# Nanobody mutations against an ArsR/SmtB family regulator

The target is a metalloregulator ArsR/SmtB family transcription factor from Actinomycetota.

Target sequence: MPKDLNCCSPLSDQRLSKPNTEQLAVGFAALSDPIRLKVFNIIASSPTEEVCACNLVKPVGRSQPTVSHHLKVLREAGLITSTKRGTWVWYRINTDRLSELRDVLR

Starting nanobody, numbered sequentially along the chain: QVQLQESGGGLVQAGGSLRLSCAASGSTSNILWTGWYRQAPGKEREFVAAIFSDGSTQYADSVKGRFTISRDNAKNTVYLQMNSLKPEDTAVYYCAVWLRGELLGAYWGQGTQVTVSS

Backbone model:
């Protein structure tokens, strides 16, 4: 069977090792809102790789509860992580999760 | 597409100075910020300094007062003036740029070695 020799590494086996399509869909859905994408972009583009919640309301241009909602959606989708420092929460990009989404689109 | 070339690294005695350069080429019109990072052996890469398109700057606490970041827009080049160097500043220094609207990551240079002898 010359096809077996020429085709011994089918792409379908490589696709079976990829993350679950449901988990990928959660990530993409979390980025499909323009305000939430703006929140994500501000965090992603920070040179220190983290942003205090206190510094997000003004550049996003929405109320604090609205910004908090978007942060919750991003965090629950695994795209950002959080750490509490005193009275404020600090957010970082989950780079492994972002890479999973990027890699599907390549 | 942006490509970055660092230069200006080398060996210097403690207390000395070096100036690093990061020359950007390609599609440079959309740069939001240019920054410097460093990585010492066995340590994670850490932020050093950044200069934003509006001219504002950020510095890590460990370098404030000793390092100055600046930009020459005509040459598409960002500089890191490093004064009062300490052995703890020994690392590979990387230039990075972030483009406006980018979601996936910064563009990185290849790095330049800085070694500070005591």

All structures and binding outcomes here are computed predictions, not laboratory measurements.

## Variant 1

Mutating Ala50 to Leu, Trp98 to Tyr and Leu103 to Tyr gives a nanobody predicted to bind far more weakly than the start. Originally, Ala50 in CDR2 rests on target Pro47, while in CDR3 Trp98 covers target Ala44 and Ser45 and Leu103 meets target Leu37, Phe40 and Asn41. The variant has no reliable pose to show which mutation is responsible.

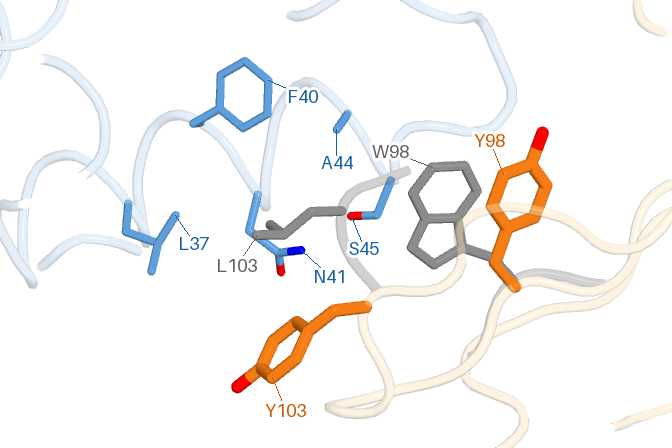
Leu103 to Tyr and Trp98 to Tyr, overlaid on the earlier pose (old side chains gray, new orange), with target Leu37, Phe40, Asn41, Ala44 and Ser45 in blue. Dashes in these pictures mark polar contacts in a single prediction; the description keeps to bonds found in a majority of the models.

## Variant 2

With Gly101 to Phe, Glu102 to Arg and Leu103 to Phe, the nanobody is predicted to bind more tightly and becomes the current lead. Phe103 keeps leucine's three target partners, Phe101 finds no stable contact, and position 102 loses its backbone hydrogen bond to target Asn41. The ring at 103 may cover this largely nonpolar helix face better, though its effect is not isolated.

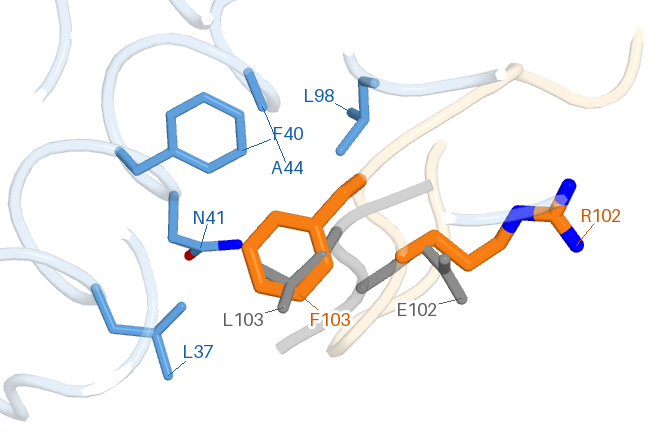
Leu103 to Phe and Glu102 to Arg near target Leu37, Phe40 and Asn41.

## Variant 3

Leu32 to Ile, Phe103 to Met and Leu104 to Met yield a variant predicted to bind much more weakly than the current lead. It cannot be placed confidently on the target. Leu32 in CDR1 only grazes target Ser45, whereas Leu104 lies against target Thr95, Leu98 and Arg102, so the flexible CDR3 methionines seem the likelier cause.

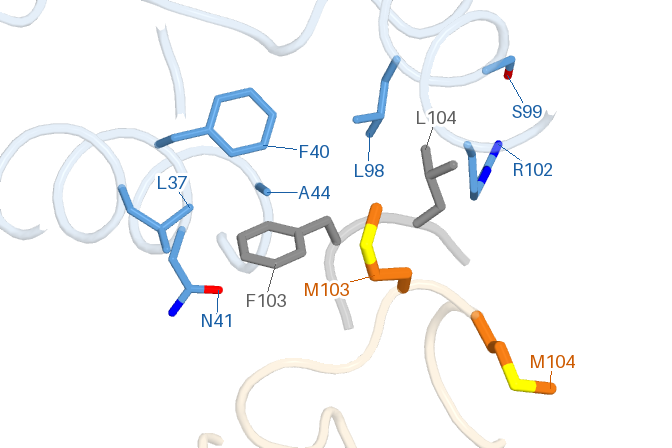
Phe103 to Met and Leu104 to Met beside target Phe40, Leu98 and Arg102.

## Variant 4

Carrying only Leu104 to Glu, this variant is predicted to bind far more weakly. Glutamate still touches target Arg102 but loses Thr95 and Leu98, suggesting that nonpolar packing on this helix matters more than an opposite charge.

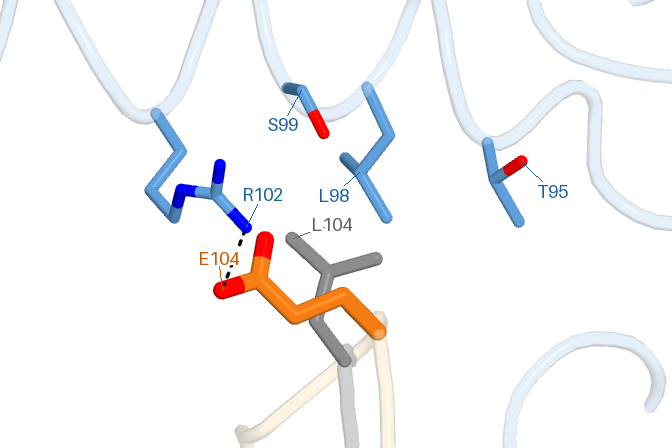
Leu104 to Glu with target Thr95, Leu98, Ser99 and Arg102.

## Variant 5

Changing Leu104 to Ile leaves predicted binding about the same, and the current lead keeps leucine. Isoleucine gives up target Thr95 but holds Leu98 and Arg102, apparently preserving enough hydrophobic contact.

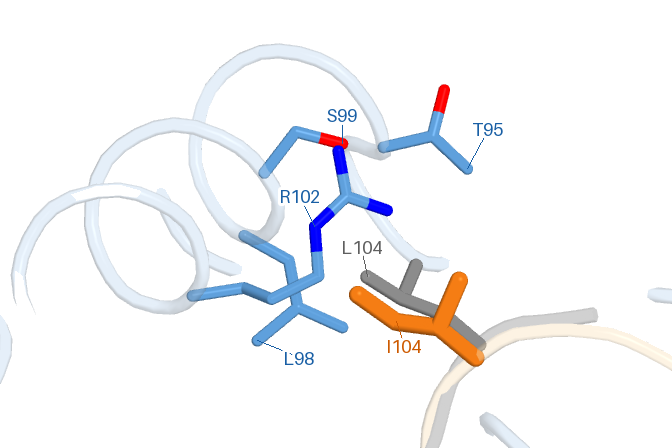
Leu104 to Ile with target Thr95, Leu98, Ser99 and Arg102.

## Variant 6

The combination of Leu32 to Trp, Trp33 to Met and Phe103 to Leu is predicted to bind much more weakly. No dependable pose emerges. In the current lead, Trp33 of CDR1 rests on target Pro47 and hydrogen-bonds to the backbone of target Ser45. Methionine's side chain cannot donate that bond, which may contribute.

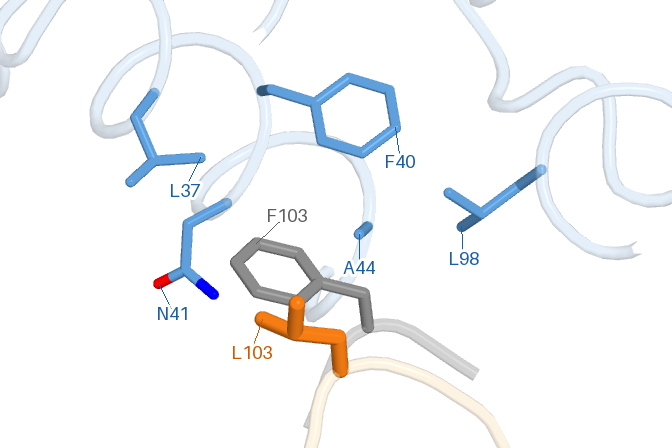
Phe103 to Leu, overlaid on the earlier pose, near target Leu37, Phe40 and Asn41.

## Variant 7

After Phe52 to Ile, Phe103 to Met and Leu104 to Val, the nanobody is predicted to bind far more weakly. Its placement is uncertain. Phe52 in CDR2 normally contacts target Pro47, so these smaller side chains plausibly thin the packing on that loop and on two helices at once.

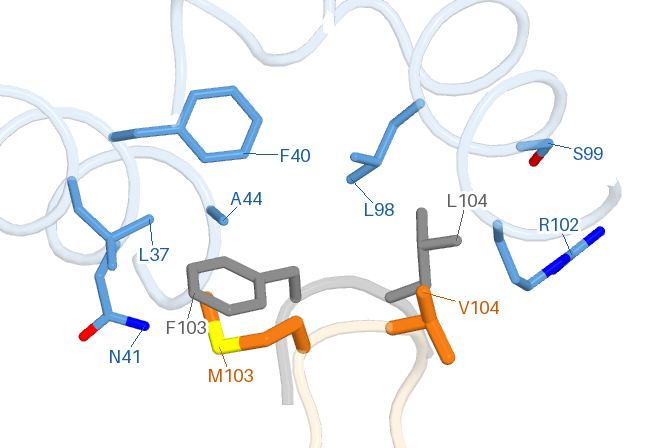
Phe103 to Met and Leu104 to Val, overlaid on the earlier pose, near target Phe40, Leu98 and Arg102.

## Variant 8

Trp33 to Glu, alone, produces a variant predicted to bind much more weakly. No convincing complex forms in the model. This single mutation points to tryptophan's importance, probably because its indole both covers target Pro47 and bonds to the Ser45 backbone, roles a carboxylate fills poorly.

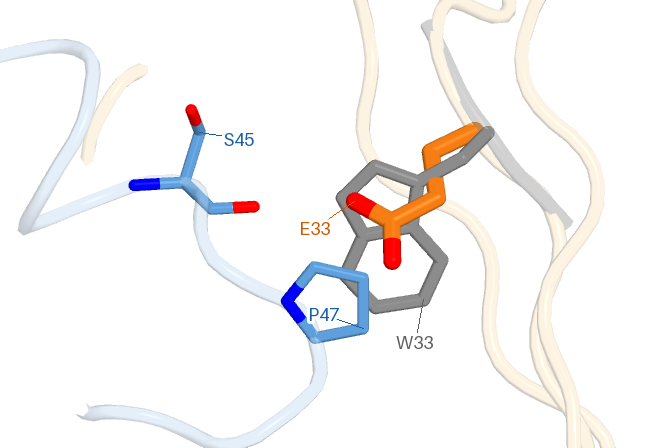
Trp33 to Glu, overlaid on the earlier pose, with target Ser45 and Pro47.

## Variant 9

A variant combining Ala50 to Val, Phe103 to Tyr and Leu104 to Lys is predicted to bind far more weakly. Its contacts cannot be assigned reliably. Lysine would bring positive charge toward target Arg102, and tyrosine a hydroxyl toward nonpolar Leu37 and Phe40; either could be unfavorable.

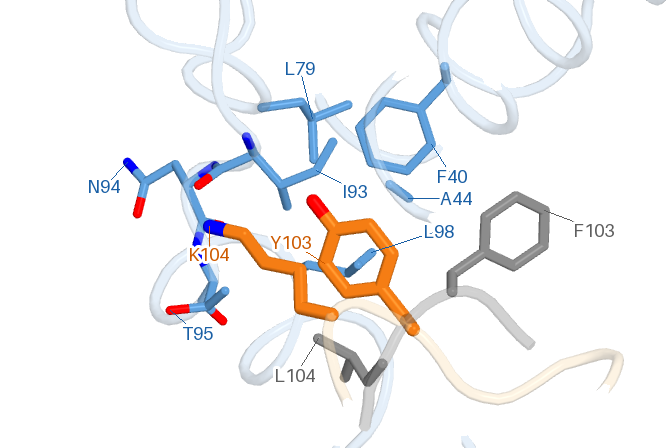
Phe103 to Tyr and Leu104 to Lys, overlaid on the earlier pose, near target Phe40, Thr95 and Leu98.

## Variant 10

With Ala50 to Val by itself, the nanobody is predicted to bind more tightly and becomes the current lead. Both residues contact target Pro47, and valine's extra carbons probably fill space beside the proline ring. Variant 9's loss therefore likely comes from its CDR3 mutations.

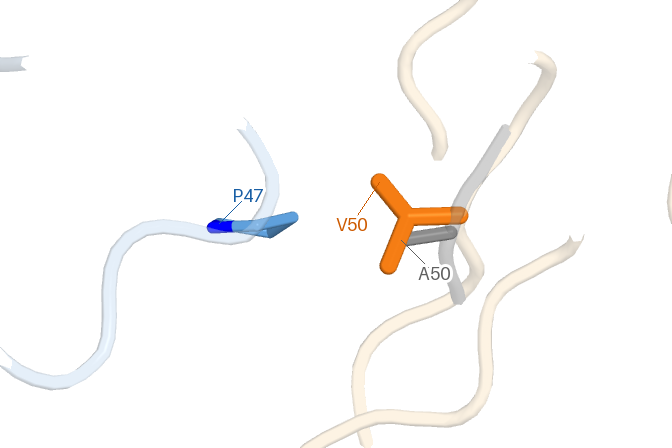
Ala50 to Val beside target Pro47.

## Variant 11

Leu32 to Lys, Phe52 to Thr and Trp98 to Thr give a design predicted to bind much more weakly. Its pose is unresolved. Small polar threonines replace the rings that cover target Pro47, Ala44 and Ser45, which may leave too little buried surface.

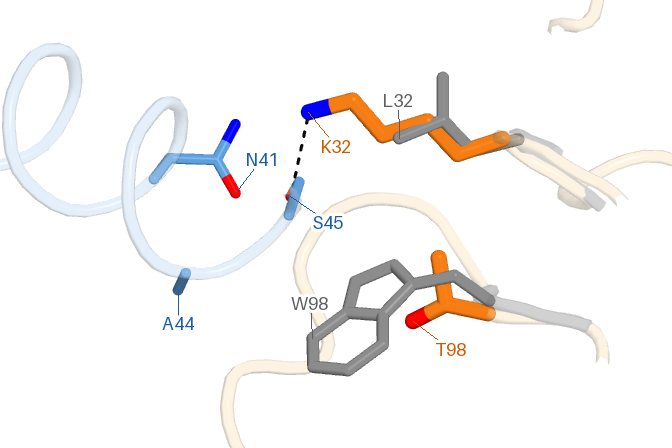
Leu32 to Lys and Trp98 to Thr near target Asn41, Ala44 and Ser45.

## Variant 12

Given Trp98 to Tyr, Phe103 to Leu and Leu104 to Asp, the nanobody is predicted to bind more weakly. Tyr98 retains target Ala44 and Ser45, but Leu103 loses target Leu37 and Asp104 loses target Thr95. Binder Tyr37 gains packing on target Pro47, and new salt bridges join Asp104 to target Arg102 and binder Arg45 to target Glu49. These additions apparently do not repay the lost packing.

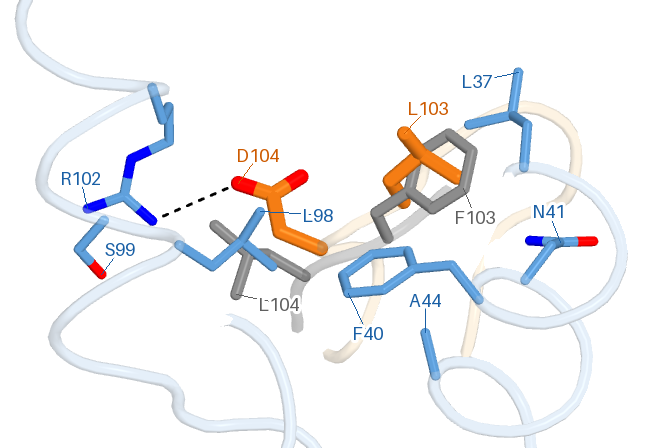
Phe103 to Leu and Leu104 to Asp near target Leu37, Phe40, Leu98 and Arg102.

## Variant 13

Mutating Trp98 to Lys, Leu99 to Arg and Phe103 to Trp gives a variant predicted to bind more tightly, making it the current lead. Trp103 keeps target Leu37 and Phe40, adds Ala44 and Leu98, and hydrogen-bonds to Asn41, which binder Phe101 now contacts too. Lys98 merely brushes target Ala44 and Ser45, and position 99 still has no lasting partner. An indole bridging two helices is the likeliest explanation, although the mutations are not separated.

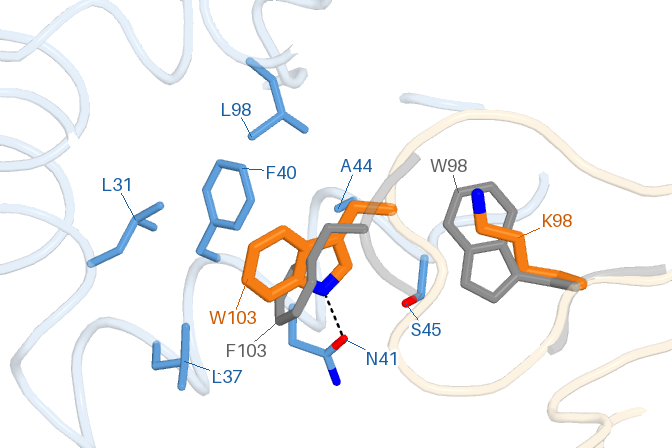
Phe103 to Trp and Trp98 to Lys near target Leu37, Phe40, Asn41, Ala44 and Leu98.

## Variant 14

With Leu32 to Gly, Lys98 to His and Leu104 to Arg, the design is predicted to bind far more weakly. His98 and Trp103 gain packing on target Ser45 and Asn41, respectively, while Gly32 makes no regular contact. Arg104 keeps target Thr95 and Leu98, loses Ser99 and sits near target Arg102, where like charges probably repel.

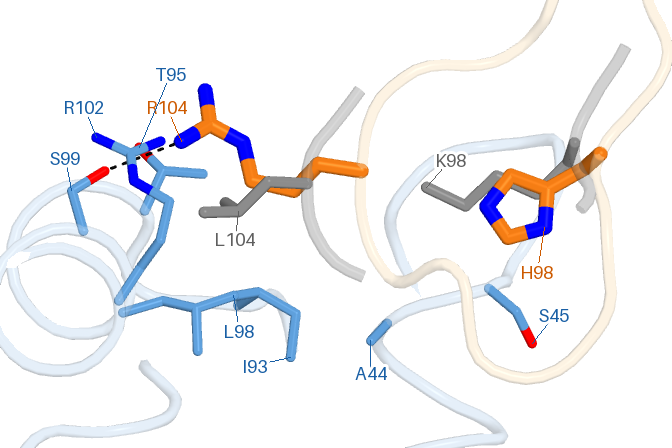
Leu104 to Arg and Lys98 to His near target Ser45, Thr95, Leu98 and Arg102.

## Variant 15

The variant carrying Phe101 to His, Trp103 to Tyr and Leu104 to Gln is predicted to bind much more weakly. His101 and Gln104 disengage, and Tyr103 retains only target Leu98. Although Lys98 settles against target Ser45, the more polar loop seems poorly matched to the helices.

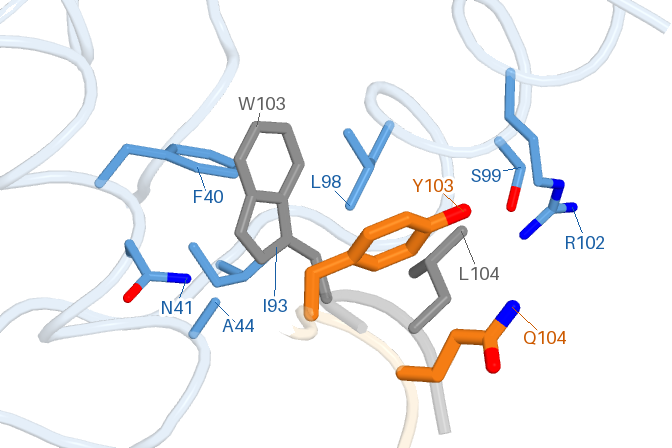
Trp103 to Tyr and Leu104 to Gln near target Phe40, Leu98 and Arg102.

## Variant 16

Leu32 to Gly, Phe101 to Glu and Trp103 to Leu produce a nanobody predicted to bind far more weakly. Neither Gly32 nor Glu101 holds a contact. Leu103 reaches target Leu37, Phe40 and Asn41 but lacks tryptophan's hydrogen bond and its span to Ala44 and Leu98. Unchanged Leu104 loses target Thr95 and Arg102, suggesting that its seating depends on its neighbors.

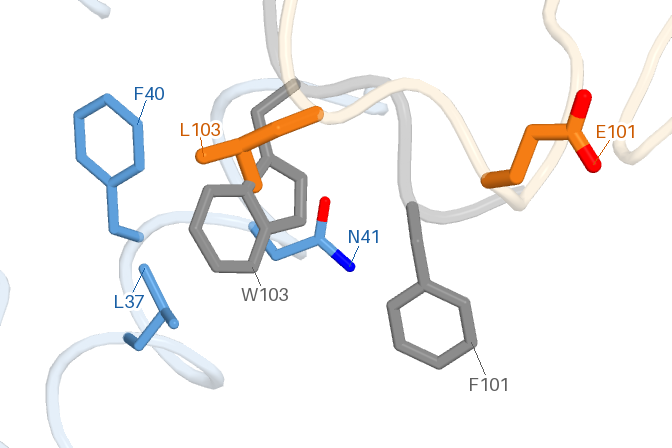
Trp103 to Leu and Phe101 to Glu, with the old binder overlaid on the new pose, near target Leu37, Phe40 and Asn41.

## Variant 17

Following Phe52 to Leu, Phe101 to His and Trp103 to Tyr, the design is predicted to bind much more weakly. Leu52 only skims target Pro47, and His101 and Tyr103 lack stable partners. Binder Trp33 gains target Ser46, but Phe47 loses target Pro47 and Leu104 loses target Thr95, so both halves of the interface appear loosened.

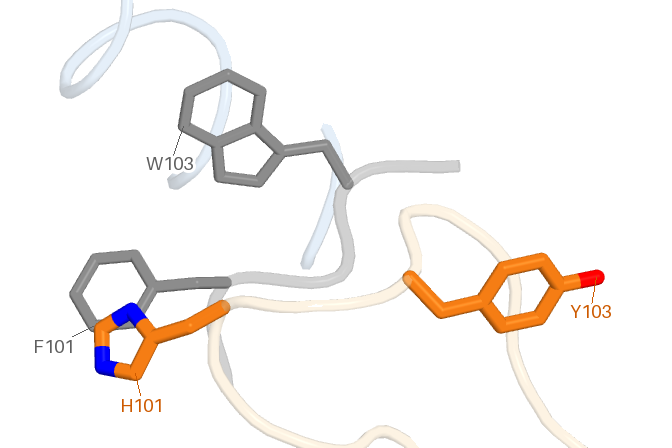
Close-up of Trp103 to Tyr and Phe101 to His, with the old binder overlaid on the new pose.

## Variant 18

Combining Phe52 to Tyr, Phe101 to Leu and Leu104 to Glu gives a variant predicted to bind more weakly. Tyr52 stays on target Pro47, while Leu101 hardly reaches target Asn41. Glu104 loses target Thr95 but hydrogen-bonds to Ser99 and forms a salt bridge with Arg102, and binder Lys98 bonds to the backbone of target Ala44. Again, added polar contacts seem not to offset reduced packing.

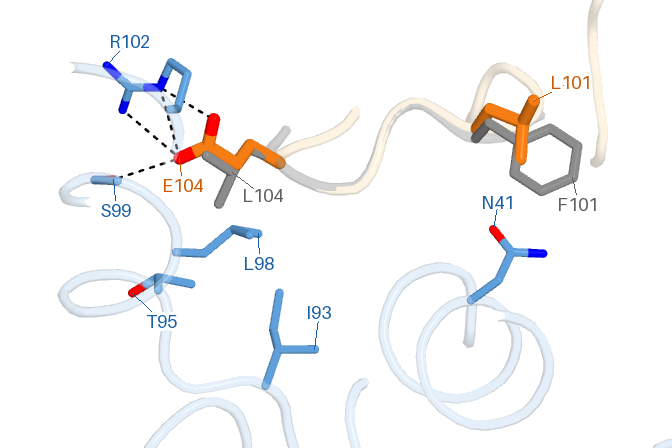
Leu104 to Glu and Phe101 to Leu near target Asn41, Thr95, Ser99 and Arg102.

## Final design and target preferences

Variant 13 is the best overall and is predicted to bind far more tightly than the start, with a confidently modelled interface. It carries Val50, Lys98, Arg99, Phe101, Arg102 and Trp103.

Final sequence: QVQLQESGGGLVQAGGSLRLSCAASGSTSNILWTGWYRQAPGKEREFVAVIFSDGSTQYADSVKGRFTISRDNAKNTVYLQMNSLKPEDTAVYYCAVKRRFRWLGAYWGQGTQVTVSS

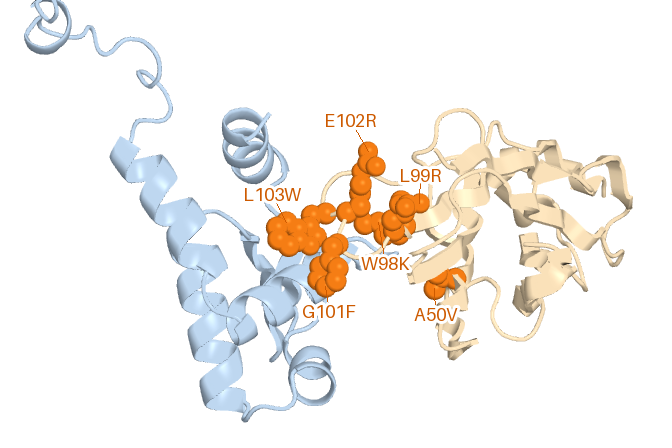
The final complex, with the target pale blue, the binder pale orange and side chains that differ from the start as orange spheres.

The predictions favor a binder that grips two patches. Around target Pro47, they favor aromatic side chains at binder positions 33, 47 and 52, with a compact valine at 50. Binder Trp33 and framework Tyr37 add hydrogen bonds to the target's backbone, though Tyr37 and Phe47 are never varied.

On the helices, they favor tryptophan at 103, linking target Phe40 and Leu98 while bonding to Asn41, and leucine or isoleucine at 104. Binder Phe101 adds a contact with target Asn41, and a ring at 98 appears dispensable alongside Trp103. The predictions disfavor replacing Trp33, combinations that shrink residue 103 or put tyrosine there, and charge at 104, even when it forms a salt bridge.